Biochemist: A phenylalanine sits in a loop at the site we are looking at, on a cytotoxin from Planococcaceae. The binder is a nanobody, numbered sequentially along its chain rather than by an antibody scheme.

The target is: MFELEITNKFKKSYKKFHKNEQKAVSEALKLLATAPPFQPSLRTKRIEGTKSTFEATPNINIRISWEYSQTAEQTLILRNCGHHHDLLRNP

The starting nanobody is: QWQLVESGGGLVQAGGSLRLSCTASGFTVSNKFMGWYRQTAGNEREWVAFIYGEDLIFYADSVKGRFTISRDNAKNTVYLQMNSLKPEDTAVYYCAAFDPDSSDISWGQGTPVTVSS

Predicted complex (target, then binder):
């Protein structure tokens, strides 16, 4: 099981979502924490232009950006979440 | 076109060791998430370990300290060294490759491991 480190940027973006969107994000985070990030339903991809920043797709409209922590053992750093185009501009 | 071939499985007594190999063809292992999974009958595949890049190596809690994943880029091969084996480690072991640029995943055919008490 991976631990999740939640950044201030992620918290701020998450709070702007409606409750059903927050639920979709929370369910996706459970999947990210339990296995390597290539669960088919998450459609995990490396973000172009980065070495090790990834995006996950909880549903057609929502994206989560994250990376592996270099300092905390077996920890994901949750960078941001948002609607598709908004996340790509500010991953 | 992407192929993964596992080898090294077999029957071993508890406390013993095995080394699994996974050789890739059609792609280069060095820039993929390379991982090992295992499956017992009637259950979903369970993640065991993965390696990505130079410094991202992770293990499931059940195998940490006993299993070691490694990669030989010159041979395009990933290994799983399994030490201090327990009967609970009995499963079919699968190698997997995940391309983080295309989100494509490939699986090997599996190699059976049986640990007898």
């Amino acid at each position: 099981m991976f631990e999740l480190e939640i950044t201030n940027k992620f918290k701020k973006s998450y709070k702007k979502f409606h409750k059903n969107e927050q639920k979709a994000v929370s369910e996706a985070l459970k999947l990210l924490a339990t296995a390597p990030p290539f669960q088919p339903s998450l459609r995990t991809k490396r973000i172009e232009g980065t070495k090790s920043t990834f995006e996950a797709t909880p549903n057609i409209n929502i994206r989560i950006s994250w990376e592996y922590s270099q300092t905390a053992e077996q920890t994901l750093i949750l960078r941001n979440c948002g609607h598709h185009h908004d996340l790509l501009r500010n991953p | 076109q992407w192929q993964l071939v596992e080898s090294g499985g077999g029957l071993v007594q508890a406390g013993g060791s095995l080394r699994l190999s996974c050789t890739a063809s059609g792609f280069t292992v060095s820039n993929k998430f390379m991982g090992w999974y295992r499956q017992t009958a009637g259950n979903e595949r369970e993640w065991v370990a993965f390696i990505y890049g130079e410094d991202l190596i992770f293990y499931a809690d059940s195998v940490k300290g006993r299993f070691t994943i490694s990669r030989d880029n010159a041979k395009n091969t990933v290994y799983l060294q399994m030490n201090s084996l327990k009967p609970e480690d009995t499963a079919v072991y699968y190698c997997a490759a995940f391309d983080p640029d295309s989100s494509d995943i490939s699986w090997g055919q599996g190699t059976p491991v049986t640990v007898s008490s």

How do they meet?

Structural biologist: That residue is target Phe38, and the binder's Tyr37, Phe98 and Ile105 lie against it. Binder aromatics also cover target Phe2, Pro36, Pro37, Phe54 and Tyr68, while CDR3 runs along target Thr44, Lys45 and Arg46. All structures and binding outcomes here are computed, with no measurements behind them. We compare each mutant with the parent, meaning the best design so far.

Biochemist: What is the expected effect of F98N with S102Q?

Structural biologist: They are expected to diminish binding. In CDR3, Phe98 touches target Phe38 and Thr44, whereas asparagine reaches only Phe38. Gln102 gives up serine's faint contact with target Lys45. Binder Phe50 also leaves target Pro36, and binder Ser103 leaves Lys45. Neither edit can be blamed alone.

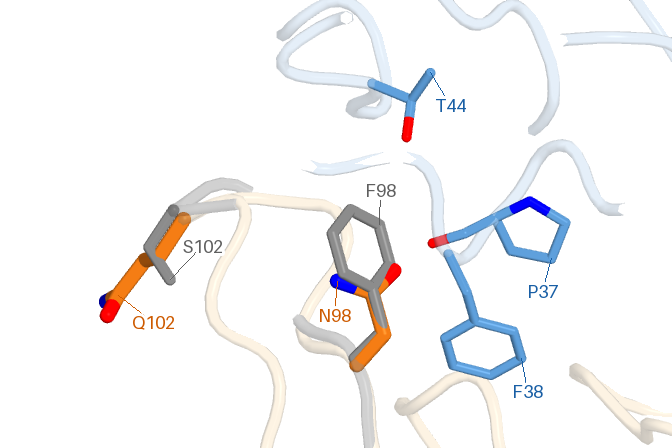
F98N and S102Q near target Pro37, Phe38 and Thr44, with old side chains gray, new ones orange and target residues blue. Each close-up shows one of several predicted models, with close polar atoms joined by dashes; a bond that most other predictions lack is treated as absent in the text.

Biochemist: What is the net effect of S102W?

Structural biologist: A large net loss in predicted binding. Ser102 only grazes target Lys45, yet with tryptophan there the nanobody cannot be placed reliably. Perhaps this part of CDR3 cannot accommodate so large a ring.

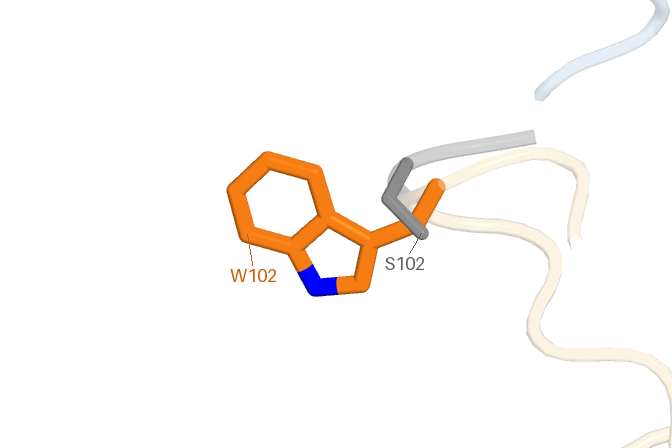
The S102W edit, with no target residue near enough to be drawn.

Biochemist: How does predicted affinity respond to F58W with P100M?

Structural biologist: Predicted affinity falls sharply. In the parent, Phe58 of CDR2 rests on target Phe2, Tyr68 and Gln74, and Pro100 of CDR3 makes a main-chain hydrogen bond with the backbone of target Arg46. The mutant yields no trustworthy complex, so I cannot tell which patch suffers.

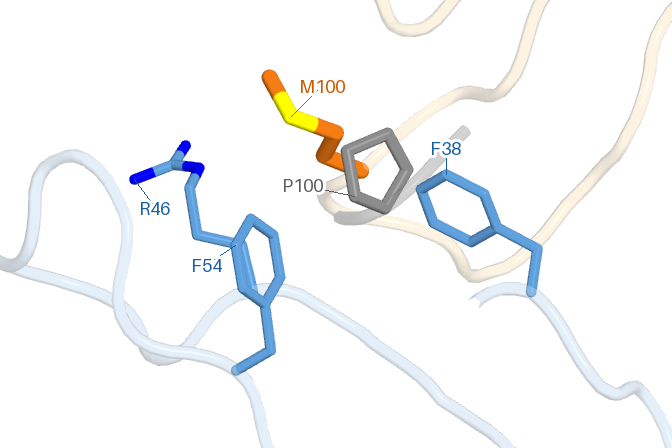
P100M beside target Phe38, Arg46 and Phe54.

Biochemist: Does S103A leave binding unchanged?

Structural biologist: No, modelled binding goes down. Ser103 in CDR3 hydrogen-bonds to the backbone of target Thr44 and leans on Lys45. Alanine trades both for a contact with target Arg43. That suggests the small hydroxyl is useful against this loop's exposed backbone.

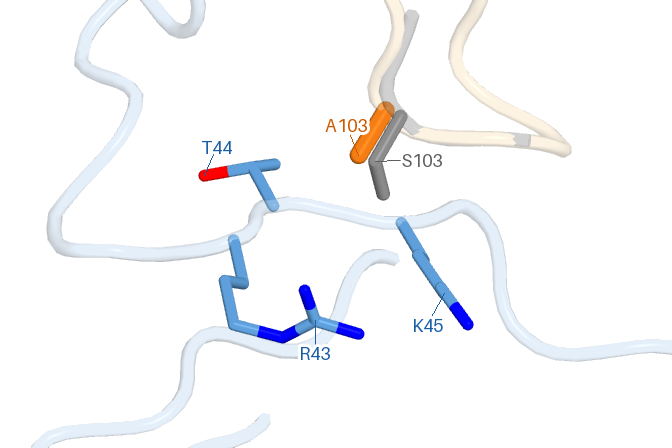
S103A beside target Arg43, Thr44 and Lys45.

Biochemist: What should we expect from D55N with F98N?

Structural biologist: Essentially no effect on predicted binding. Asn55 in CDR2 loses a marginal contact with target Gln70. Asn98 leaves target Thr44 but touches Pro37 and Phe38, and hydrogen-bonds to the Pro37 backbone. Binder Phe50 gains target Ala35 and Phe38, binder Tyr52 swaps target Phe54 for a hydrogen bond to Arg46, and binder Trp47 loses target Phe2 and Pro36. The gains and losses may cancel.

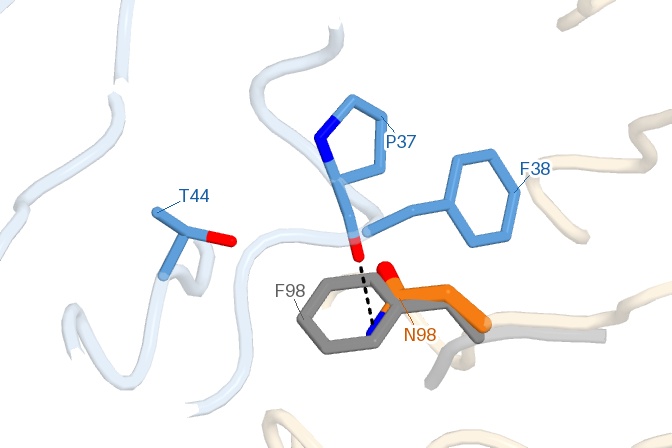
F98N with target Pro37, Phe38 and Thr44.

Biochemist: Where do N31S and P100E leave us on balance?

Structural biologist: With a net loss in computed binding. Asn31 in CDR1 has no lasting contact with the target, while Pro100 pairs with the backbone of target Arg46. That makes P100E the likelier cause, but the edits come together and the mutant's placement is uncertain.

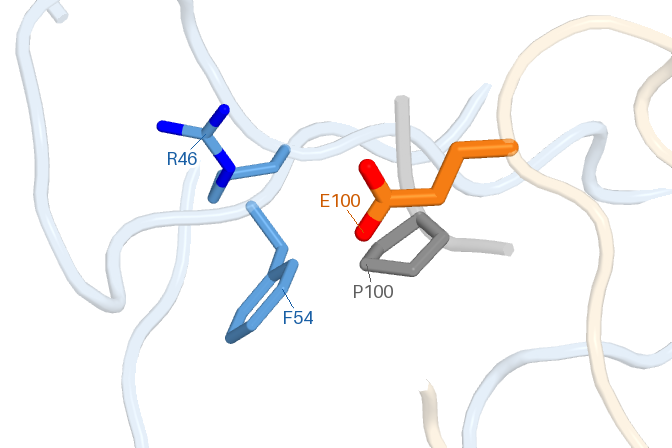
P100E near target Arg46 and Phe54, with the mutant laid onto the parent's pose.

Biochemist: Describe the change in predicted affinity from P100D alone.

Structural biologist: Predicted affinity falls steeply, and no dependable binding arrangement emerges. Aspartate could in principle make the same backbone bond to target Arg46, and its charge looks complementary. I infer that proline supplies something else, probably a restraint on the shape of CDR3.

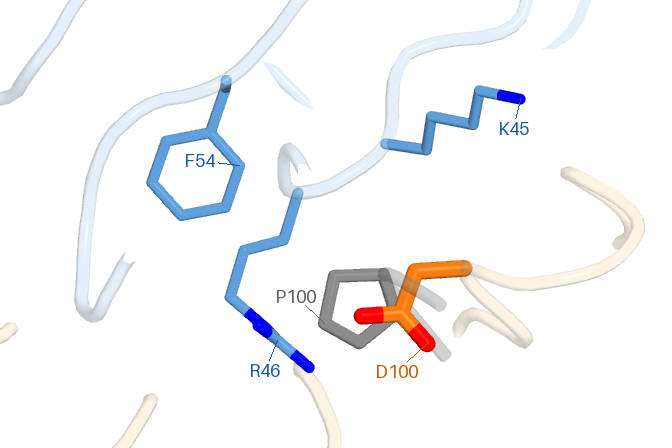
P100D beside target Lys45, Arg46 and Phe54.

Biochemist: Is binding unchanged by D101S with S103Y?

Structural biologist: No, predicted binding goes down. Serine cannot replace Asp101's salt bridge to target Arg46, and tyrosine puts a bulky ring where Ser103 meets target Thr44 and Lys45. Either could hurt, but the complex is too uncertain to show new contacts.

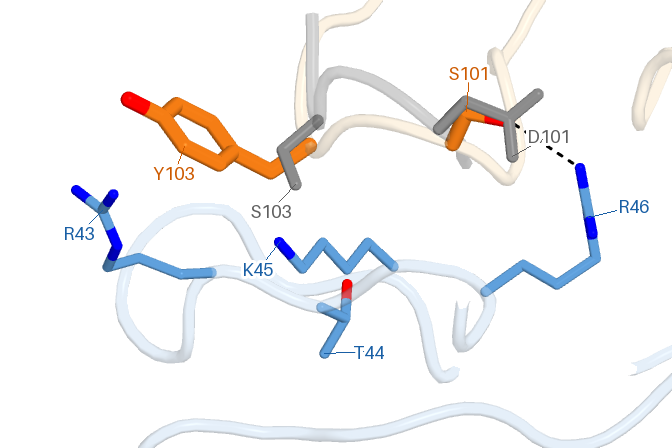
S103Y and D101S along target Arg43, Thr44, Lys45 and Arg46.

Biochemist: What is F58H expected to do?

Structural biologist: It is expected to have little effect, so the parent stays. Histidine keeps target Phe2 but loses Tyr68 and Gln74, and binder Ser103 slips off target Lys45. A smaller ring on Phe2 seems to be enough here.

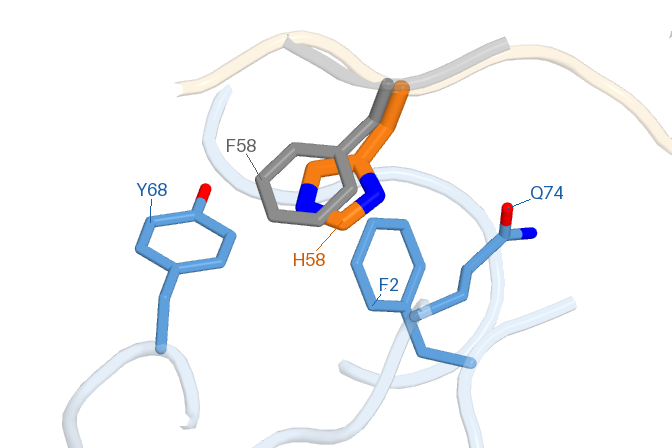
F58H with target Phe2, Tyr68 and Gln74.

Biochemist: What is the net result of Y52D with S103E?

Structural biologist: A predicted net loss. Tyr52 in CDR2 lies against target Phe54, whereas aspartate merely brushes Tyr68. Glu103 still touches target Lys45 but lacks the bond to Thr44. New contacts from binder Phe50 to target Phe38 and binder Pro100 to target Arg46 apparently do not compensate. Neither acid forms a salt bridge, despite the target's basic loop.

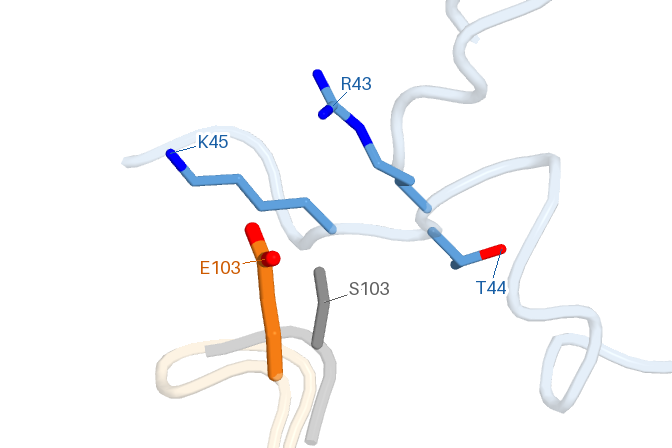
S103E beside target Arg43, Thr44 and Lys45.

Biochemist: What happens to predicted affinity with F98Q?

Structural biologist: Predicted affinity holds steady. Glutamine stays on target Phe38 and hydrogen-bonds to the Thr44 backbone. Binder Phe50 and Ala96 pick up Phe38, and binder Pro100 settles against target Arg46. Meanwhile binder Tyr52 loses target Phe54, and binder Ser103 loses Thr44 and Lys45. Position 98 seems not to need a ring, and its new bond may stand in for that of Ser103.

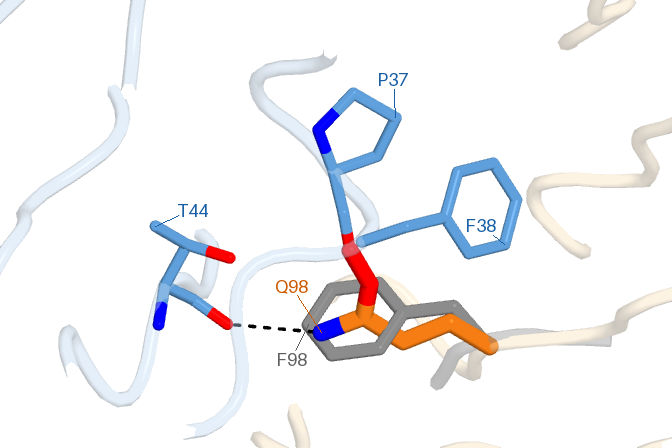
F98Q with target Pro37, Phe38 and Thr44.

Biochemist: Do D101E and S102T leave binding as it is?

Structural biologist: No, modelled binding goes up, and this mutant becomes the parent. Glu101 keeps the salt bridge to target Arg46, and Thr102 still only skims Lys45. Binder Ser103 now also touches target Arg43 and bonds to its backbone. Binder Phe50 gains target Phe38, while binder Trp47 loses target Pro36. The longer acid may let CDR3 seat better, though threonine could equally contribute.

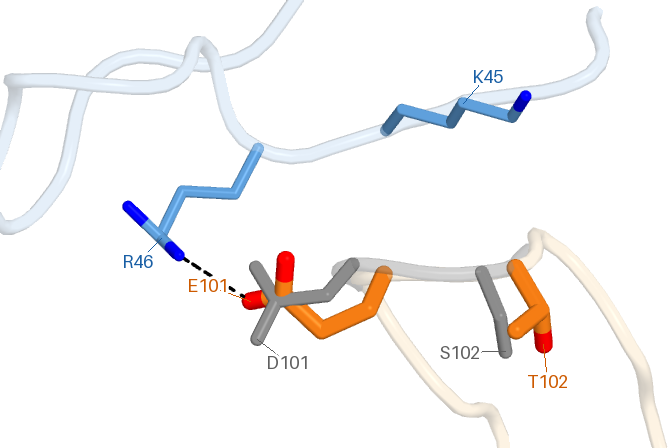
D101E and S102T beside target Lys45 and Arg46.

Biochemist: What is the expected effect of P100D on this parent?

Structural biologist: It is expected to diminish binding greatly. Proline makes its backbone bond to target Arg46 here too, and aspartate again leaves no credible docking. Seeing this in both backgrounds supports a structural role for the proline.

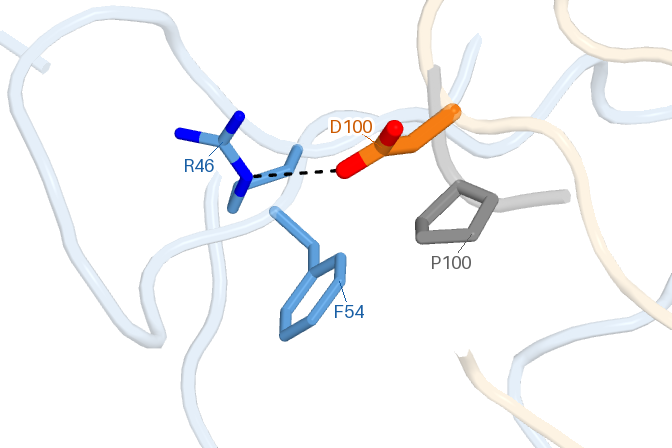
P100D near target Arg46 and Phe54.

Biochemist: What is the net effect of G53T?

Structural biologist: A net gain in predicted binding, so Thr53 is carried forward with Glu101 and Thr102. Neither glycine nor threonine at this CDR2 position holds a contact with the target, so the contacts do not explain it. Threonine might stiffen the loop beside binder Tyr52, but that is conjecture.

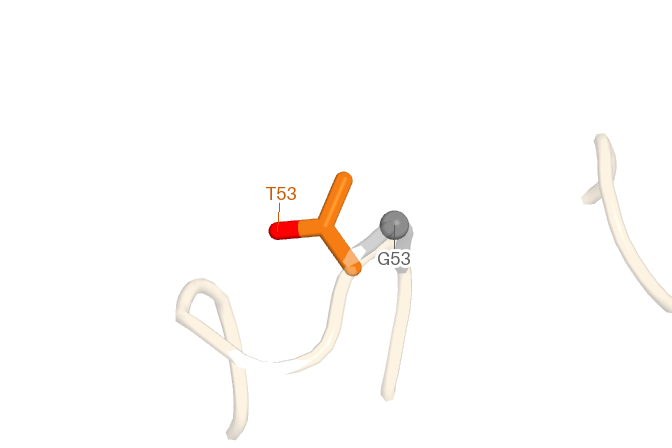
The G53T edit, with no target residue close enough to appear.

Biochemist: Describe predicted affinity after G35V.

Structural biologist: Predicted affinity stays about level, and the edit is not kept. Gly35 in CDR1 is just within reach of target Phe38, while valine has no stable contact. Binder Tyr37, Phe50 and Ala96 all lose Phe38, but binder Trp47 regains target Pro36 and binder Pro100 gains target Phe54. The packing seems to redistribute without benefit.

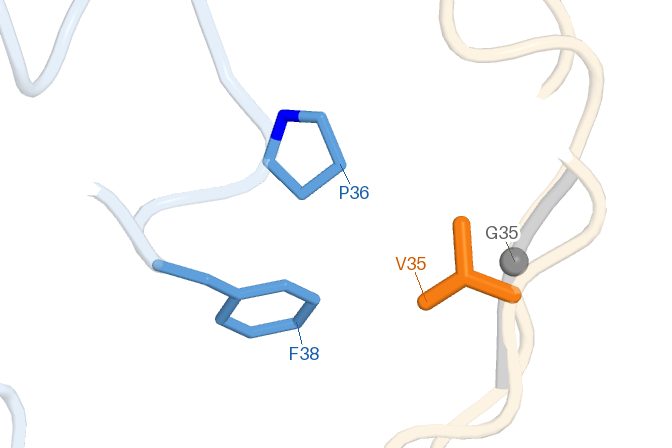
G35V near target Pro36 and Phe38.

Biochemist: Does I105D leave binding unchanged?

Structural biologist: No, computed binding goes far down. Ile105 in CDR3 nestles against target Phe38 and Pro40, and aspartate holds neither, although binder Pro100 gains target Phe54. A short, charged side chain that prefers water is probably a poor partner for those nonpolar rings.

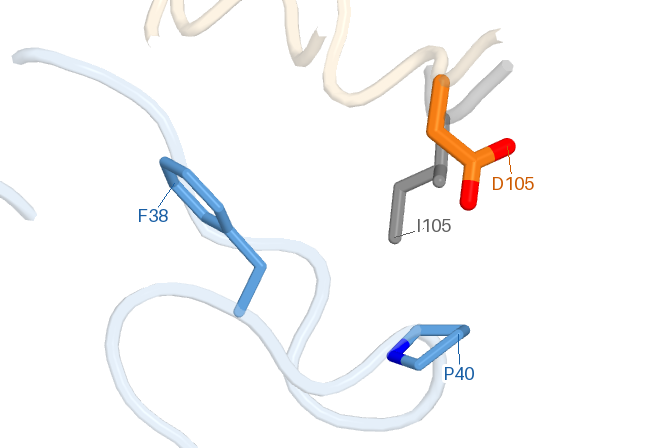
I105D beside target Phe38 and Pro40.

Biochemist: What do you expect of F58Y with P100V?

Structural biologist: They are expected to weaken binding severely. Tyr58 keeps target Phe2, Tyr68 and Gln74. Val100 keeps the backbone bond to target Arg46 and adds packing on Arg46 and Phe54. However, binder Ala96 and Ile105 both come away from target Phe38. A CDR3 shifted by the loss of proline would fit the other mutants at 100, though the tyrosine is not cleared.

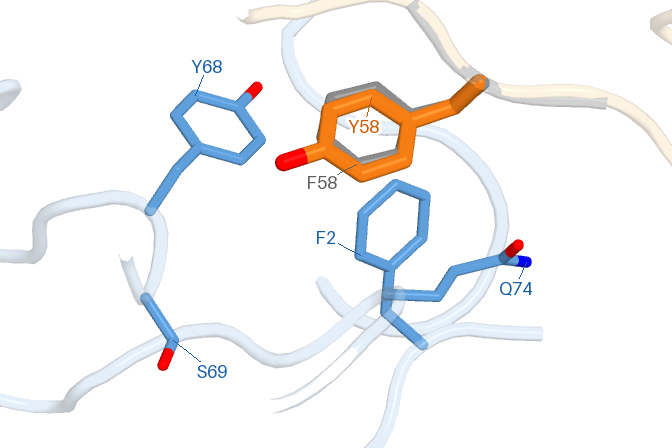
F58Y with target Phe2, Tyr68, Ser69 and Gln74.

Biochemist: What is the net effect of Y52H with L56V?

Structural biologist: A large predicted loss. In the parent's CDR2, Tyr52 covers target Phe54 and Leu56 covers target Tyr68. Both replacements are smaller and may fall short of these strand residues, but there is no reliable complex to confirm that, and the two effects cannot be separated.

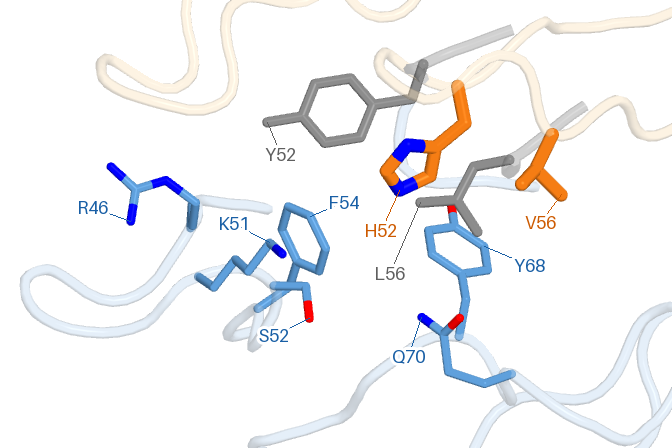
Y52H and L56V near target Arg46, Lys51, Ser52, Phe54, Tyr68 and Gln70.

Biochemist: Which design ranks highest overall?

Structural biologist: The one carrying G53T, D101E and S102T. Its predicted binding is far better than the start's, and its interface is modelled with moderate confidence.

Its sequence is: QWQLVESGGGLVQAGGSLRLSCTASGFTVSNKFMGWYRQTAGNEREWVAFIYTEDLIFYADSVKGRFTISRDNAKNTVYLQMNSLKPEDTAVYYCAAFDPETSDISWGQGTPVTVSS

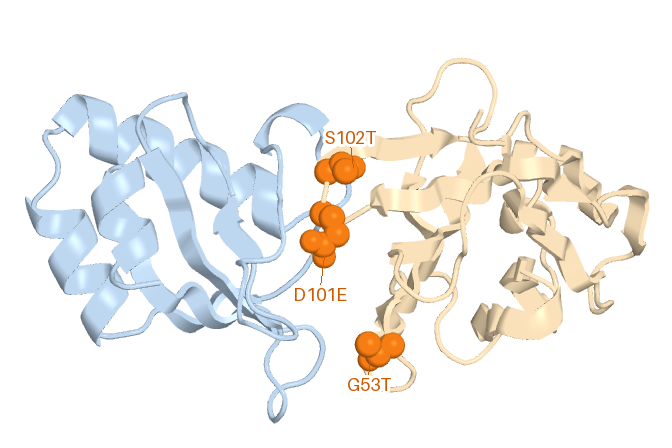
The whole final complex, with the target pale blue, the binder pale orange and the side chains changed by G53T, D101E and S102T as orange spheres.

Biochemist: What does this target want from a binder?

Structural biologist: The predictions favor nonpolar cover for target Phe38 and Pro40, notably from binder Ile105. The binder's Phe33, Tyr37, Phe50, Ala96 and Phe98 complete the surroundings of Phe38, with glutamine tolerated at 98. They also favor keeping binder Tyr52 and Leu56 on target Phe54 and Tyr68, and a ring at 58, phenylalanine or histidine, on target Phe2. From the framework, Trp47 lies on target Phe2 and Ala35, and Lys64 forms a salt bridge with target Glu73.

Along target Arg43 to Arg46, the favored CDR3 has proline at 100, glutamate at 101 paired with threonine at 102, and serine at 103 to bond with the backbone. Away from direct contact, threonine is preferred to glycine at binder position 53. The predictions argue against replacing Pro100, putting tryptophan at 102, removing the hydroxyl at 103, shrinking 52 and 56 together, or placing an acid at 105.